The target is the ATP-dependent Clp protease proteolytic subunit from Pseudonocardiaceae: MAASYSDPLFGRMFEGRIVVLGGEVDDTVAGAIVSQLVLLDRASPTEDIRLYITSPGGSLSAGFAIHDAMNQVSADVSTWAVGFVGSVAQFLLCAGAPGKRYALPTARIAMRQPRPTLPATDVAAHSDLYEGWQRELVELTARRTGRDPATVARDLRDGRTMSAMEAKEYGIVDHVVAATRSAPQNN

The starting design is a 90-residue minibinder: SKRRSKKIRRALIEVLRELLEFSSLYSPILIIQFLKLVVVYVKYLDFTDEELDELKELMKDYMKKTPPNSKEAKAFREAIEEAEKRRRRR

Backbone model:
């Protein structure tokens, strides 16, 4: 959601139930993404919503707000990795509806520990809360990928970066989008 | 299509009503971002006069309860007025 609602393509993409998470994830972006998910779900609660993700990550708390909205809506939210997807954005990628997590062929997916963008004093004041979210991130990622939590924690700490196919093998996505397909045809 | 557009317009009004009637339960950032979404859709979709009246009443009631950000209230009012002008030209 780096682009504002005034982006000239917004109306056409939104009518197609496409939501774009672009750029750094913060509270403003999370509010915009949650608003779009809730509206699309209310309008058509049984039709899939497509969440395209091209984001290096950002705020852990903002990411969990998006994650919770993805799980609360009735519609399945499919996730689609485009370009670079890192940190909390990689977490959101793997949190898409089961069997509906995609990566475009040249996407790069990076497992990185989310870092607070807050002043050091805010981090210190919220250290227990942040540790709780960090622990939940590891647990949810482990469940969504089928990897054990210790492996996920290590890969996040080490900054493991993957191609689209490696991300599929890891369990972050279910499919790598085929390079050539006839007119819009989904599986 | 007209059917899909109507569903979006009705959903937008219903979600806005929930957010504004229970505004103390929601973050100000969420409310602001949804109001911006309303402004976009009032410009993009062809709301009926009745739907525009509903939107105006929701904002009026909200303004009585809370000192709102005047920028968002102004943008909302201007979008509704412009949509009303478009309907009169048709």
């Amino acid at each position: 959601m780096a682009a504002s609602y005034s982006d000239p393509l917004f109306g056409r993409m939104f009518e197609g139930r496409i939501v774009v998470l672009g750029g750094e994830v913060d509270d403003t972006v999370a509010g915009a993404i949650v608003s779009q998910l809730v509206l699309l779900d209310r309008a058509s609660p049984t039709e899939d919503i497509r969440l395209y993700i091209t984001s290096p990550g950002g705020s852990l708390s903002a990411g969990f707000a998006i994650h919770d909205a993805m799980n609360q809506v009735s519609a399945d939210v499919s996730t689609w990795a485009v370009g670079f997807v890192g940190s909390v954005a990689q977490f959101l990628l793997c949190a898409g509806a089961p069997g509906k997590r995609y990566a475009l062929p040249t996407a790069r997916i990076a497992m990185r520990q989310p870092r607070p963008t807050l002043p050091a004093t805010d981090v210190a004041a919220h250290s227990d809360l942040y540790e709780g979210w960090q622990r939940e991130l590891v647990e949810l990622t482990a469940r969504r990928t089928g990897r054990d939590p210790a492996t996920v924690a290590r890969d996040l700490r080490d900054g493991r970066t993957m191609s689209a196919m490696e991300a599929k093998e890891y369990g972050i996505v279910d499919h790598v989008v085929a390079a050539t397909r006839s007119a819009p045809q989904n599986n | 299509s007209k059917r899909r557009s109507k569903k979006i317009r009705r959903a937008l009004i219903e979600v806005l009503r929930e957010l504004l009637e229970f505004s103390s339960l929601y973050s100000p950032i969420l409310i602001i971002q949804f109001l911006k979404l309303v402004v976009v859709y009032v410009k993009y979709l062809d709301f009926t006069d009745e739907e525009l009246d509903e939107l105006k009443e929701l904002m009026k009631d909200y303004m009585k309860k809370t000192p709102p950000n005047s920028k968002e209230a102004k943008a909302f009012r201007e979008a509704i007025e412009e949509a009303e002008k478009r309907r009169r030209r048709r």

The site is largely helical. Target Phe10, Phe14, Val34, Val38 and Leu39 offer hydrophobic surface, accompanied by Tyr5 on a loop and charged residues such as Glu15 and Arg42. The binder's first two helices lie against it.

All structures and effects of replacements here are computed, not measured. Each trial alters the binder's parent sequence, meaning the best design so far, and is compared with it.

## Trial 1: p.Leu37Glu

Leu37, on the binder's second helix, touches target Tyr5, Phe10, Ser35, Gln36 and Leu39. Is predicted binding impaired by p.Leu37Glu?

Yes, severely. Glutamate hydrogen-bonds to target Tyr5 but loses Phe10, Gln36 and Leu39, and the binder shifts. A charge probably sits poorly among these largely nonpolar contacts.

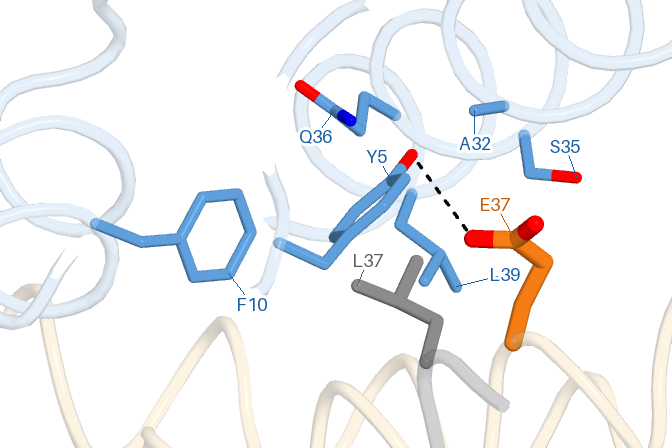
Binder p.Leu37Glu, with the old side chain gray, the new one orange, and target residues including Tyr5, Phe10 and Leu39 blue. The close-ups each come from a single predicted structure, whose polar contacts are dashed; a bond that most other predictions lack is treated as absent in the text.

## Trial 2: p.Phe34Leu

One turn away, binder Phe34 rests on target Ser35 and Leu39. Would p.Phe34Leu likely compromise the binder's hold?

Yes, the predicted hold is far weaker, and the binder cannot be placed reliably. Leucine is hydrophobic too, but may not fill the ring's space.

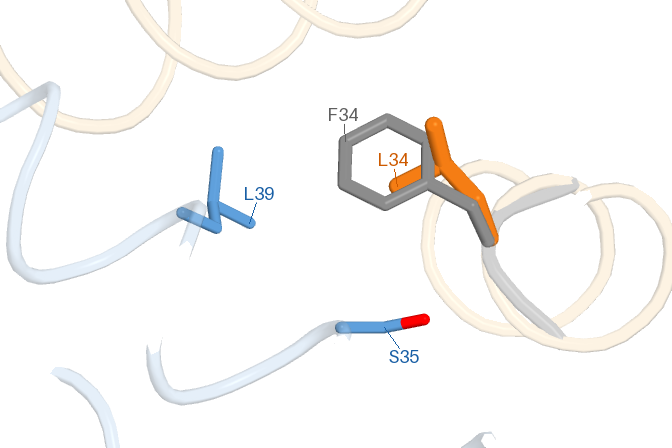
Binder p.Phe34Leu with target Ser35 and Leu39.

## Trial 3: p.Tyr44Phe

Late in the second helix, binder Tyr44 contacts target Gly11 and hydrogen-bonds to Glu15. Would p.Tyr44Phe be expected to mature affinity?

No, it sharply erodes predicted affinity. Without the hydroxyl, the ring merely grazes target Tyr5. A polar ring may suit this position, though that particular hydrogen bond need not be the reason.

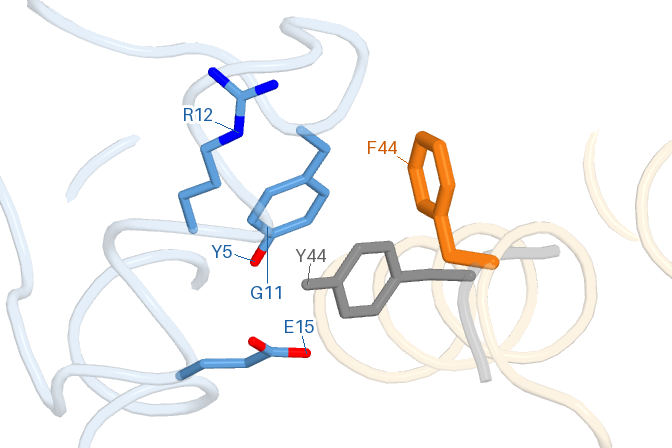
Binder p.Tyr44Phe with target Tyr5, Gly11, Arg12 and Glu15.

## Trial 4: p.Leu30Phe

Early in the second helix, binder Leu30 meets target Val34. Does the p.Leu30Phe variant gain or lose predicted affinity?

It loses a great deal. The ring reaches target Ser35 as well as Val34, while binder Tyr44 loses its hydrogen bond. The added bulk may disturb how the helix sits.

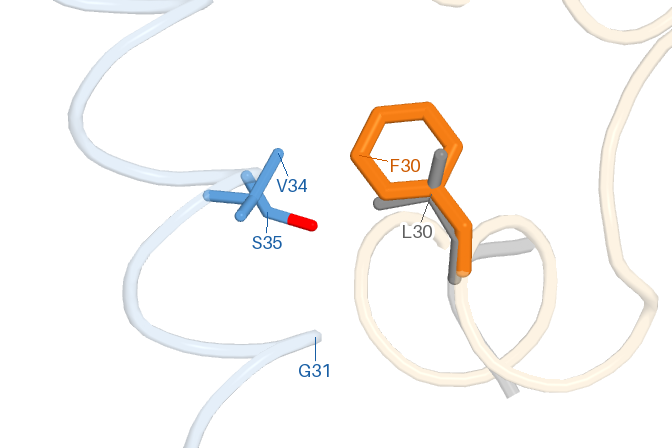
Binder p.Leu30Phe with target Gly31, Val34 and Ser35.

## Trial 5: p.Gln33Leu

Gln33, on the same binder helix, lies against target Gly31 and Ala32. If we introduce p.Gln33Leu, should we expect improvement?

No, expect a steep decline, with no dependable arrangement of the complex. Branched leucine may fit this shallow surface less well than a slender side chain with a polar tip.

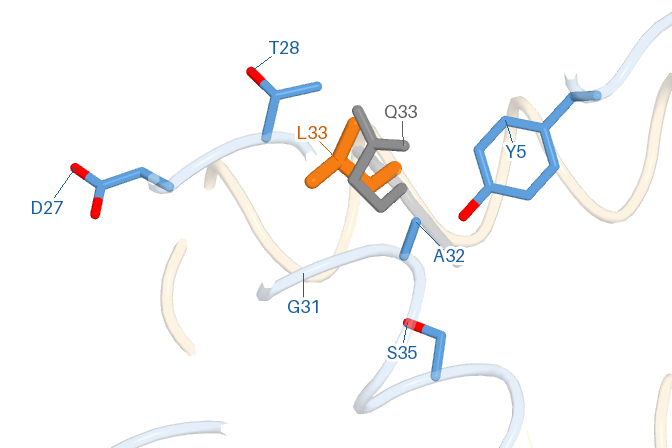
Binder p.Gln33Leu with target residues including Thr28, Gly31 and Ala32.

## Trial 6: p.Phe34Met

The parent sequence still has Phe34 against target Ser35 and Leu39. Is modelled binding impaired by p.Phe34Met?

Yes, greatly, and the binder's position becomes uncertain. Neither flexible methionine nor leucine stands in for phenylalanine, suggesting that the broad aromatic shape matters.

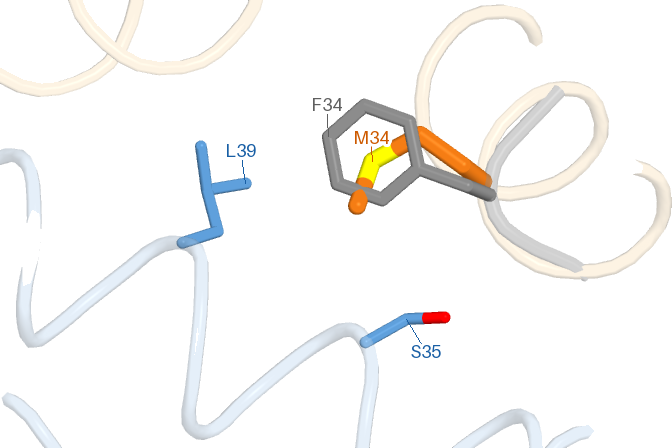
Binder p.Phe34Met with target Ser35 and Leu39.

## Trial 7: p.Glu14Asp

On the first helix, binder Glu14 forms a salt bridge with target Arg42. Would p.Glu14Asp likely compromise the hold?

Unlikely; the predicted hold stays about the same, and the parent sequence is retained. The shorter aspartate only brushes target Arg42, and binder Tyr44 loses its hydrogen bond to target Glu15. Neither interaction appears essential.

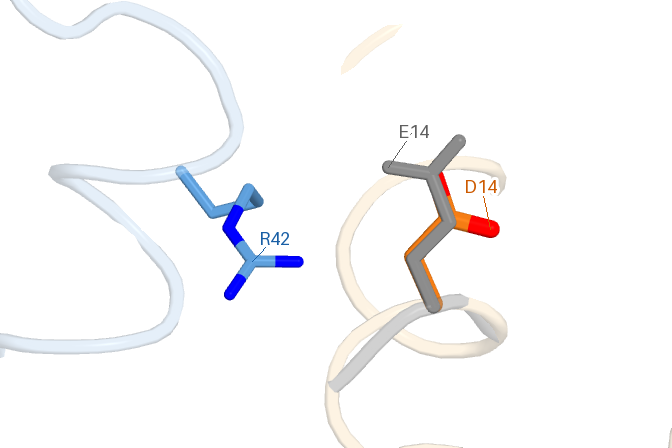
Binder p.Glu14Asp with target Arg42.

## Trial 8: p.Lys36Met

Binder Lys36, midway along the second helix, leans on target Tyr5. Would p.Lys36Met be predicted to mature affinity?

No, computed affinity erodes badly, and no trustworthy placement emerges. Methionine keeps a long chain but lacks the charged tip, which may help beside an aromatic ring.

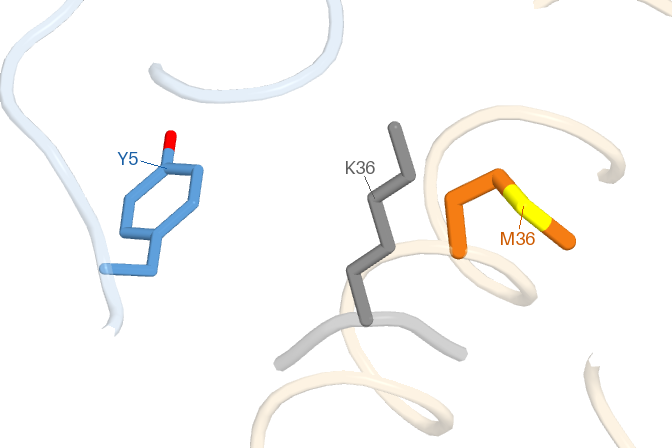
Binder p.Lys36Met with target Tyr5.

## Trial 9: p.Leu12Phe

Binder Leu12, on the first helix, touches target Leu39. Does the p.Leu12Phe variant gain or lose modelled affinity?

It loses heavily. The ring adds target Phe14, but binder Leu37 and Tyr41 part from target Leu39, and binder Lys36 leaves target Tyr5. The larger residue probably crowds out the second helix.

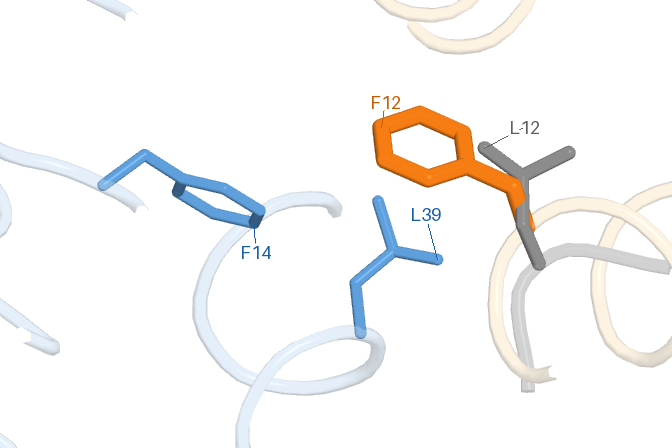
Binder p.Leu12Phe with target Phe14 and Leu39.

## Trial 10: p.Lys36Arg

Binder Lys36 still contacts target Tyr5. If we introduce p.Lys36Arg, keeping the positive charge, should we expect improvement?

No, expect a decline, though milder than with methionine. Arginine finds no lasting target contact, and binder Glu14 loses its salt bridge. Lysine's shape seems to matter along with its charge.

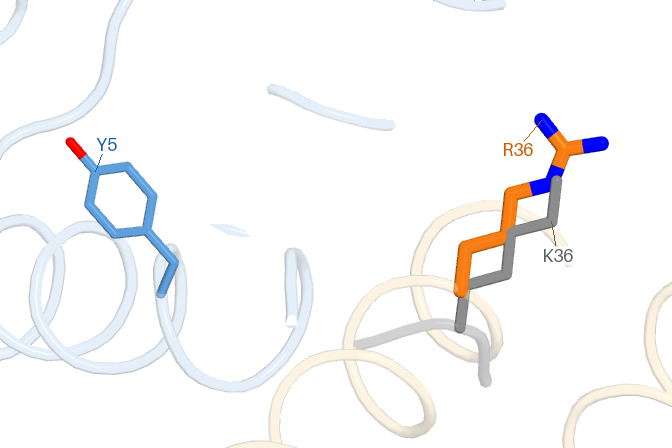
Binder p.Lys36Arg with target Tyr5.

## Trial 11: p.Leu37Thr

Binder Leu37 sits among target Tyr5, Phe10, Ser35, Gln36 and Leu39. Is predicted binding impaired by p.Leu37Thr?

Yes, drastically, leaving no reliable pose. Threonine is uncharged but shorter and more polar than leucine. Together with glutamate, it points to a need for hydrophobic bulk here.

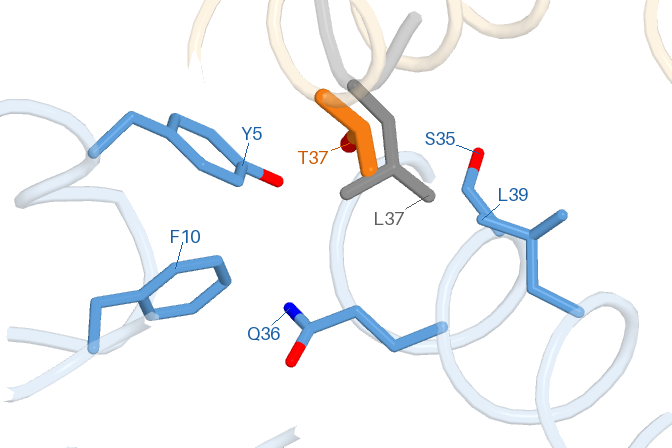
Binder p.Leu37Thr with target Tyr5, Phe10, Ser35, Gln36 and Leu39.

## Trial 12: p.Ile8Met

On the first helix, binder Ile8 only skims target Leu39 and Ala43. Would p.Ile8Met likely compromise the hold?

Unlikely; the hold is predicted to tighten, and Met8 enters the parent sequence. Methionine settles against both target residues, probably because its longer, unbranched chain spans a gap that isoleucine leaves.

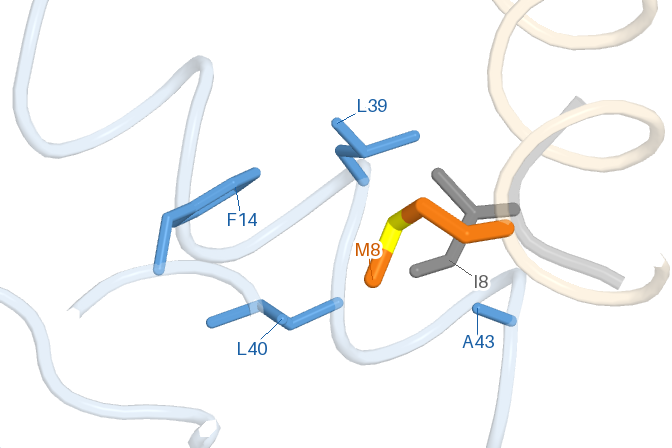
Binder p.Ile8Met with target Phe14, Leu39, Leu40 and Ala43.

## Trial 13: p.Tyr44His

In the new parent sequence, Tyr44 makes only glancing contact with target Asp7 and Gly11. Would p.Tyr44His be expected to mature affinity?

Yes, predicted affinity rises, and His44 is carried forward with Met8. Histidine rests against target Phe10. Its smaller ring may fit better while retaining polarity that phenylalanine lacks, although phenylalanine was tried without Met8.

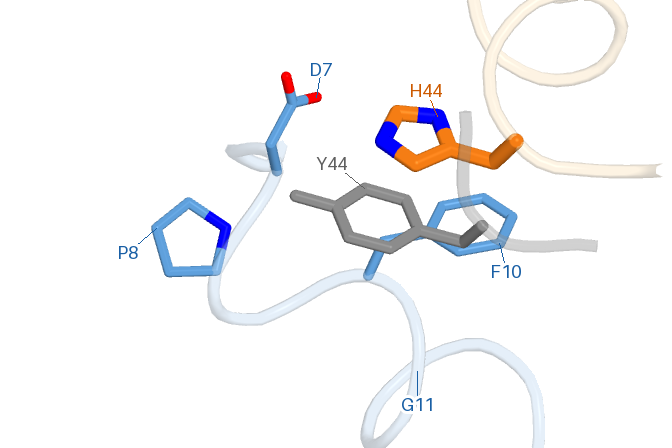
Binder p.Tyr44His with target Asp7, Pro8, Phe10 and Gly11.

## Trial 14: p.Ile29Val

Binder Ile29, early in the second helix, contacts target Asp27. Does the p.Ile29Val variant gain or lose predicted affinity?

Neither to any meaningful degree, so Ile29 stays. Valine lightly touches target Asp27 and Thr28. Nonpolar contact with this polar patch probably contributes little.

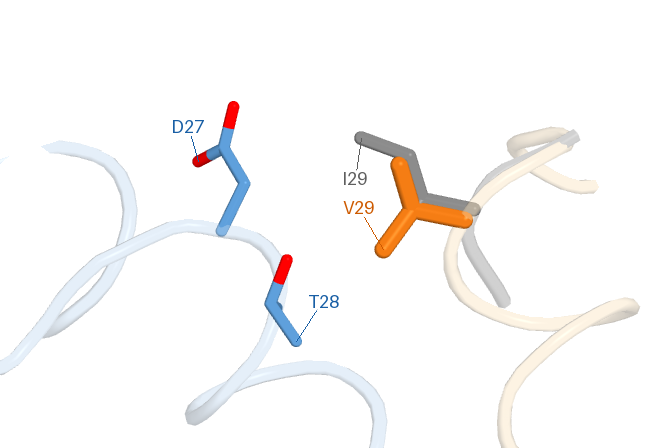
Binder p.Ile29Val with target Asp27 and Thr28.

## Trial 15: p.Ser5Glu

Binder Ser5, early in the first helix, scarcely reaches target Phe14. If we introduce p.Ser5Glu, should we expect improvement?

No, expect no meaningful change, and Ser5 remains. Glutamate does lie against target Phe14, but a charged side chain may gain little from a nonpolar ring.

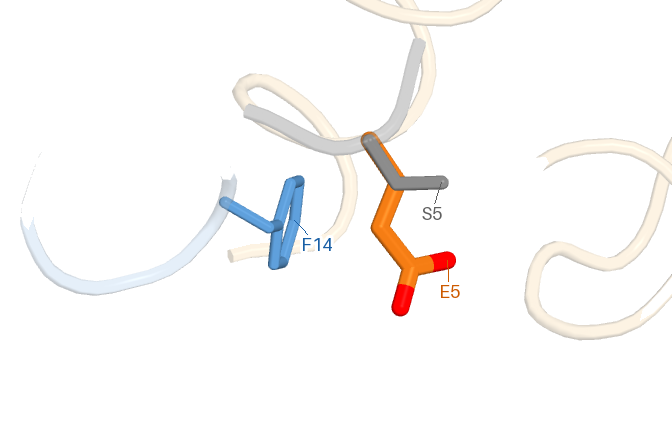
Binder p.Ser5Glu with target Phe14.

## Trial 16: p.Leu30Ala

Binder Leu30 still rests on target Val34. Is computed binding impaired by p.Leu30Ala?

Yes, strongly, and the binder has no convincing placement. Alanine is probably too short to reach target Val34. Since phenylalanine also fares badly, this position seems to need an intermediate size.

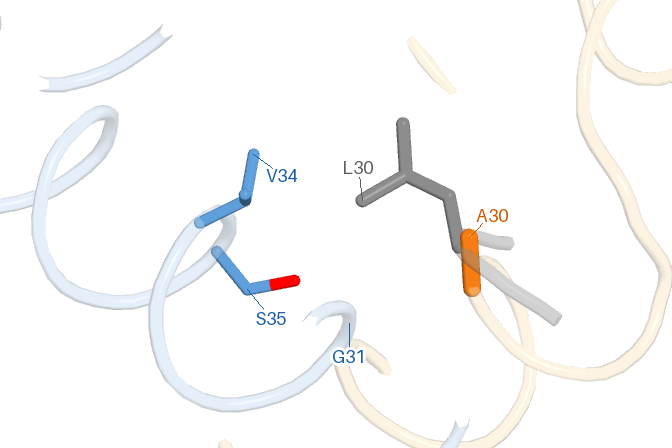
Binder p.Leu30Ala with target Gly31, Val34 and Ser35.

## The resulting design

The best design carries p.Ile8Met and p.Tyr44His: SKRRSKKMRRALIEVLRELLEFSSLYSPILIIQFLKLVVVYVKHLDFTDEELDELKELMKDYMKKTPPNSKEAKAFREAIEEAEKRRRRR

It is predicted to be far better than the start, with a confidently modelled interface.

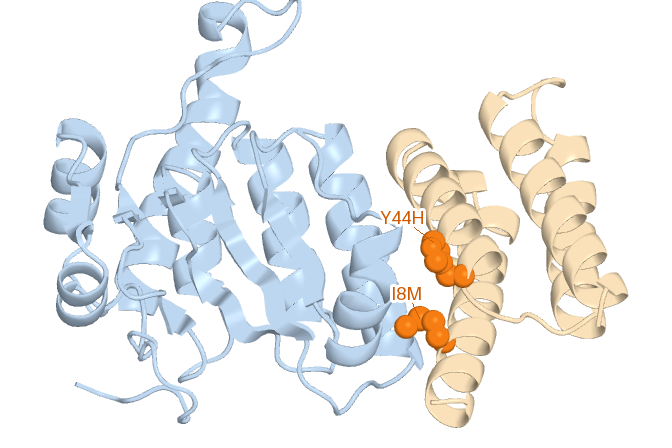
The whole final complex, with the target pale blue, the binder pale orange, and the side chains from p.Ile8Met and p.Tyr44His as orange spheres.

The predictions favor a closely fitted second helix: medium-sized hydrophobic Leu30 against target Val34, aromatic Phe34 against target Ser35, and nonpolar Leu37 between target Tyr5 and Leu39. They also favor keeping binder Gln33 over target Gly31 and Ala32, and keeping binder Lys36, although the final contacts do not explain its value. At binder position 44, a small polar ring beside target Phe10 does best.

On the first helix, they favor long, flexible Met8 and moderately sized Leu12, both against target Leu39. Binder positions 5, 14 and 29 tolerate the one replacement tried at each. The predictions argue against polar residues at binder position 37, aliphatic ones at 34, phenylalanine at 12, 30 or 44, and alanine at 30. An added contact seems to help only when the existing fit survives.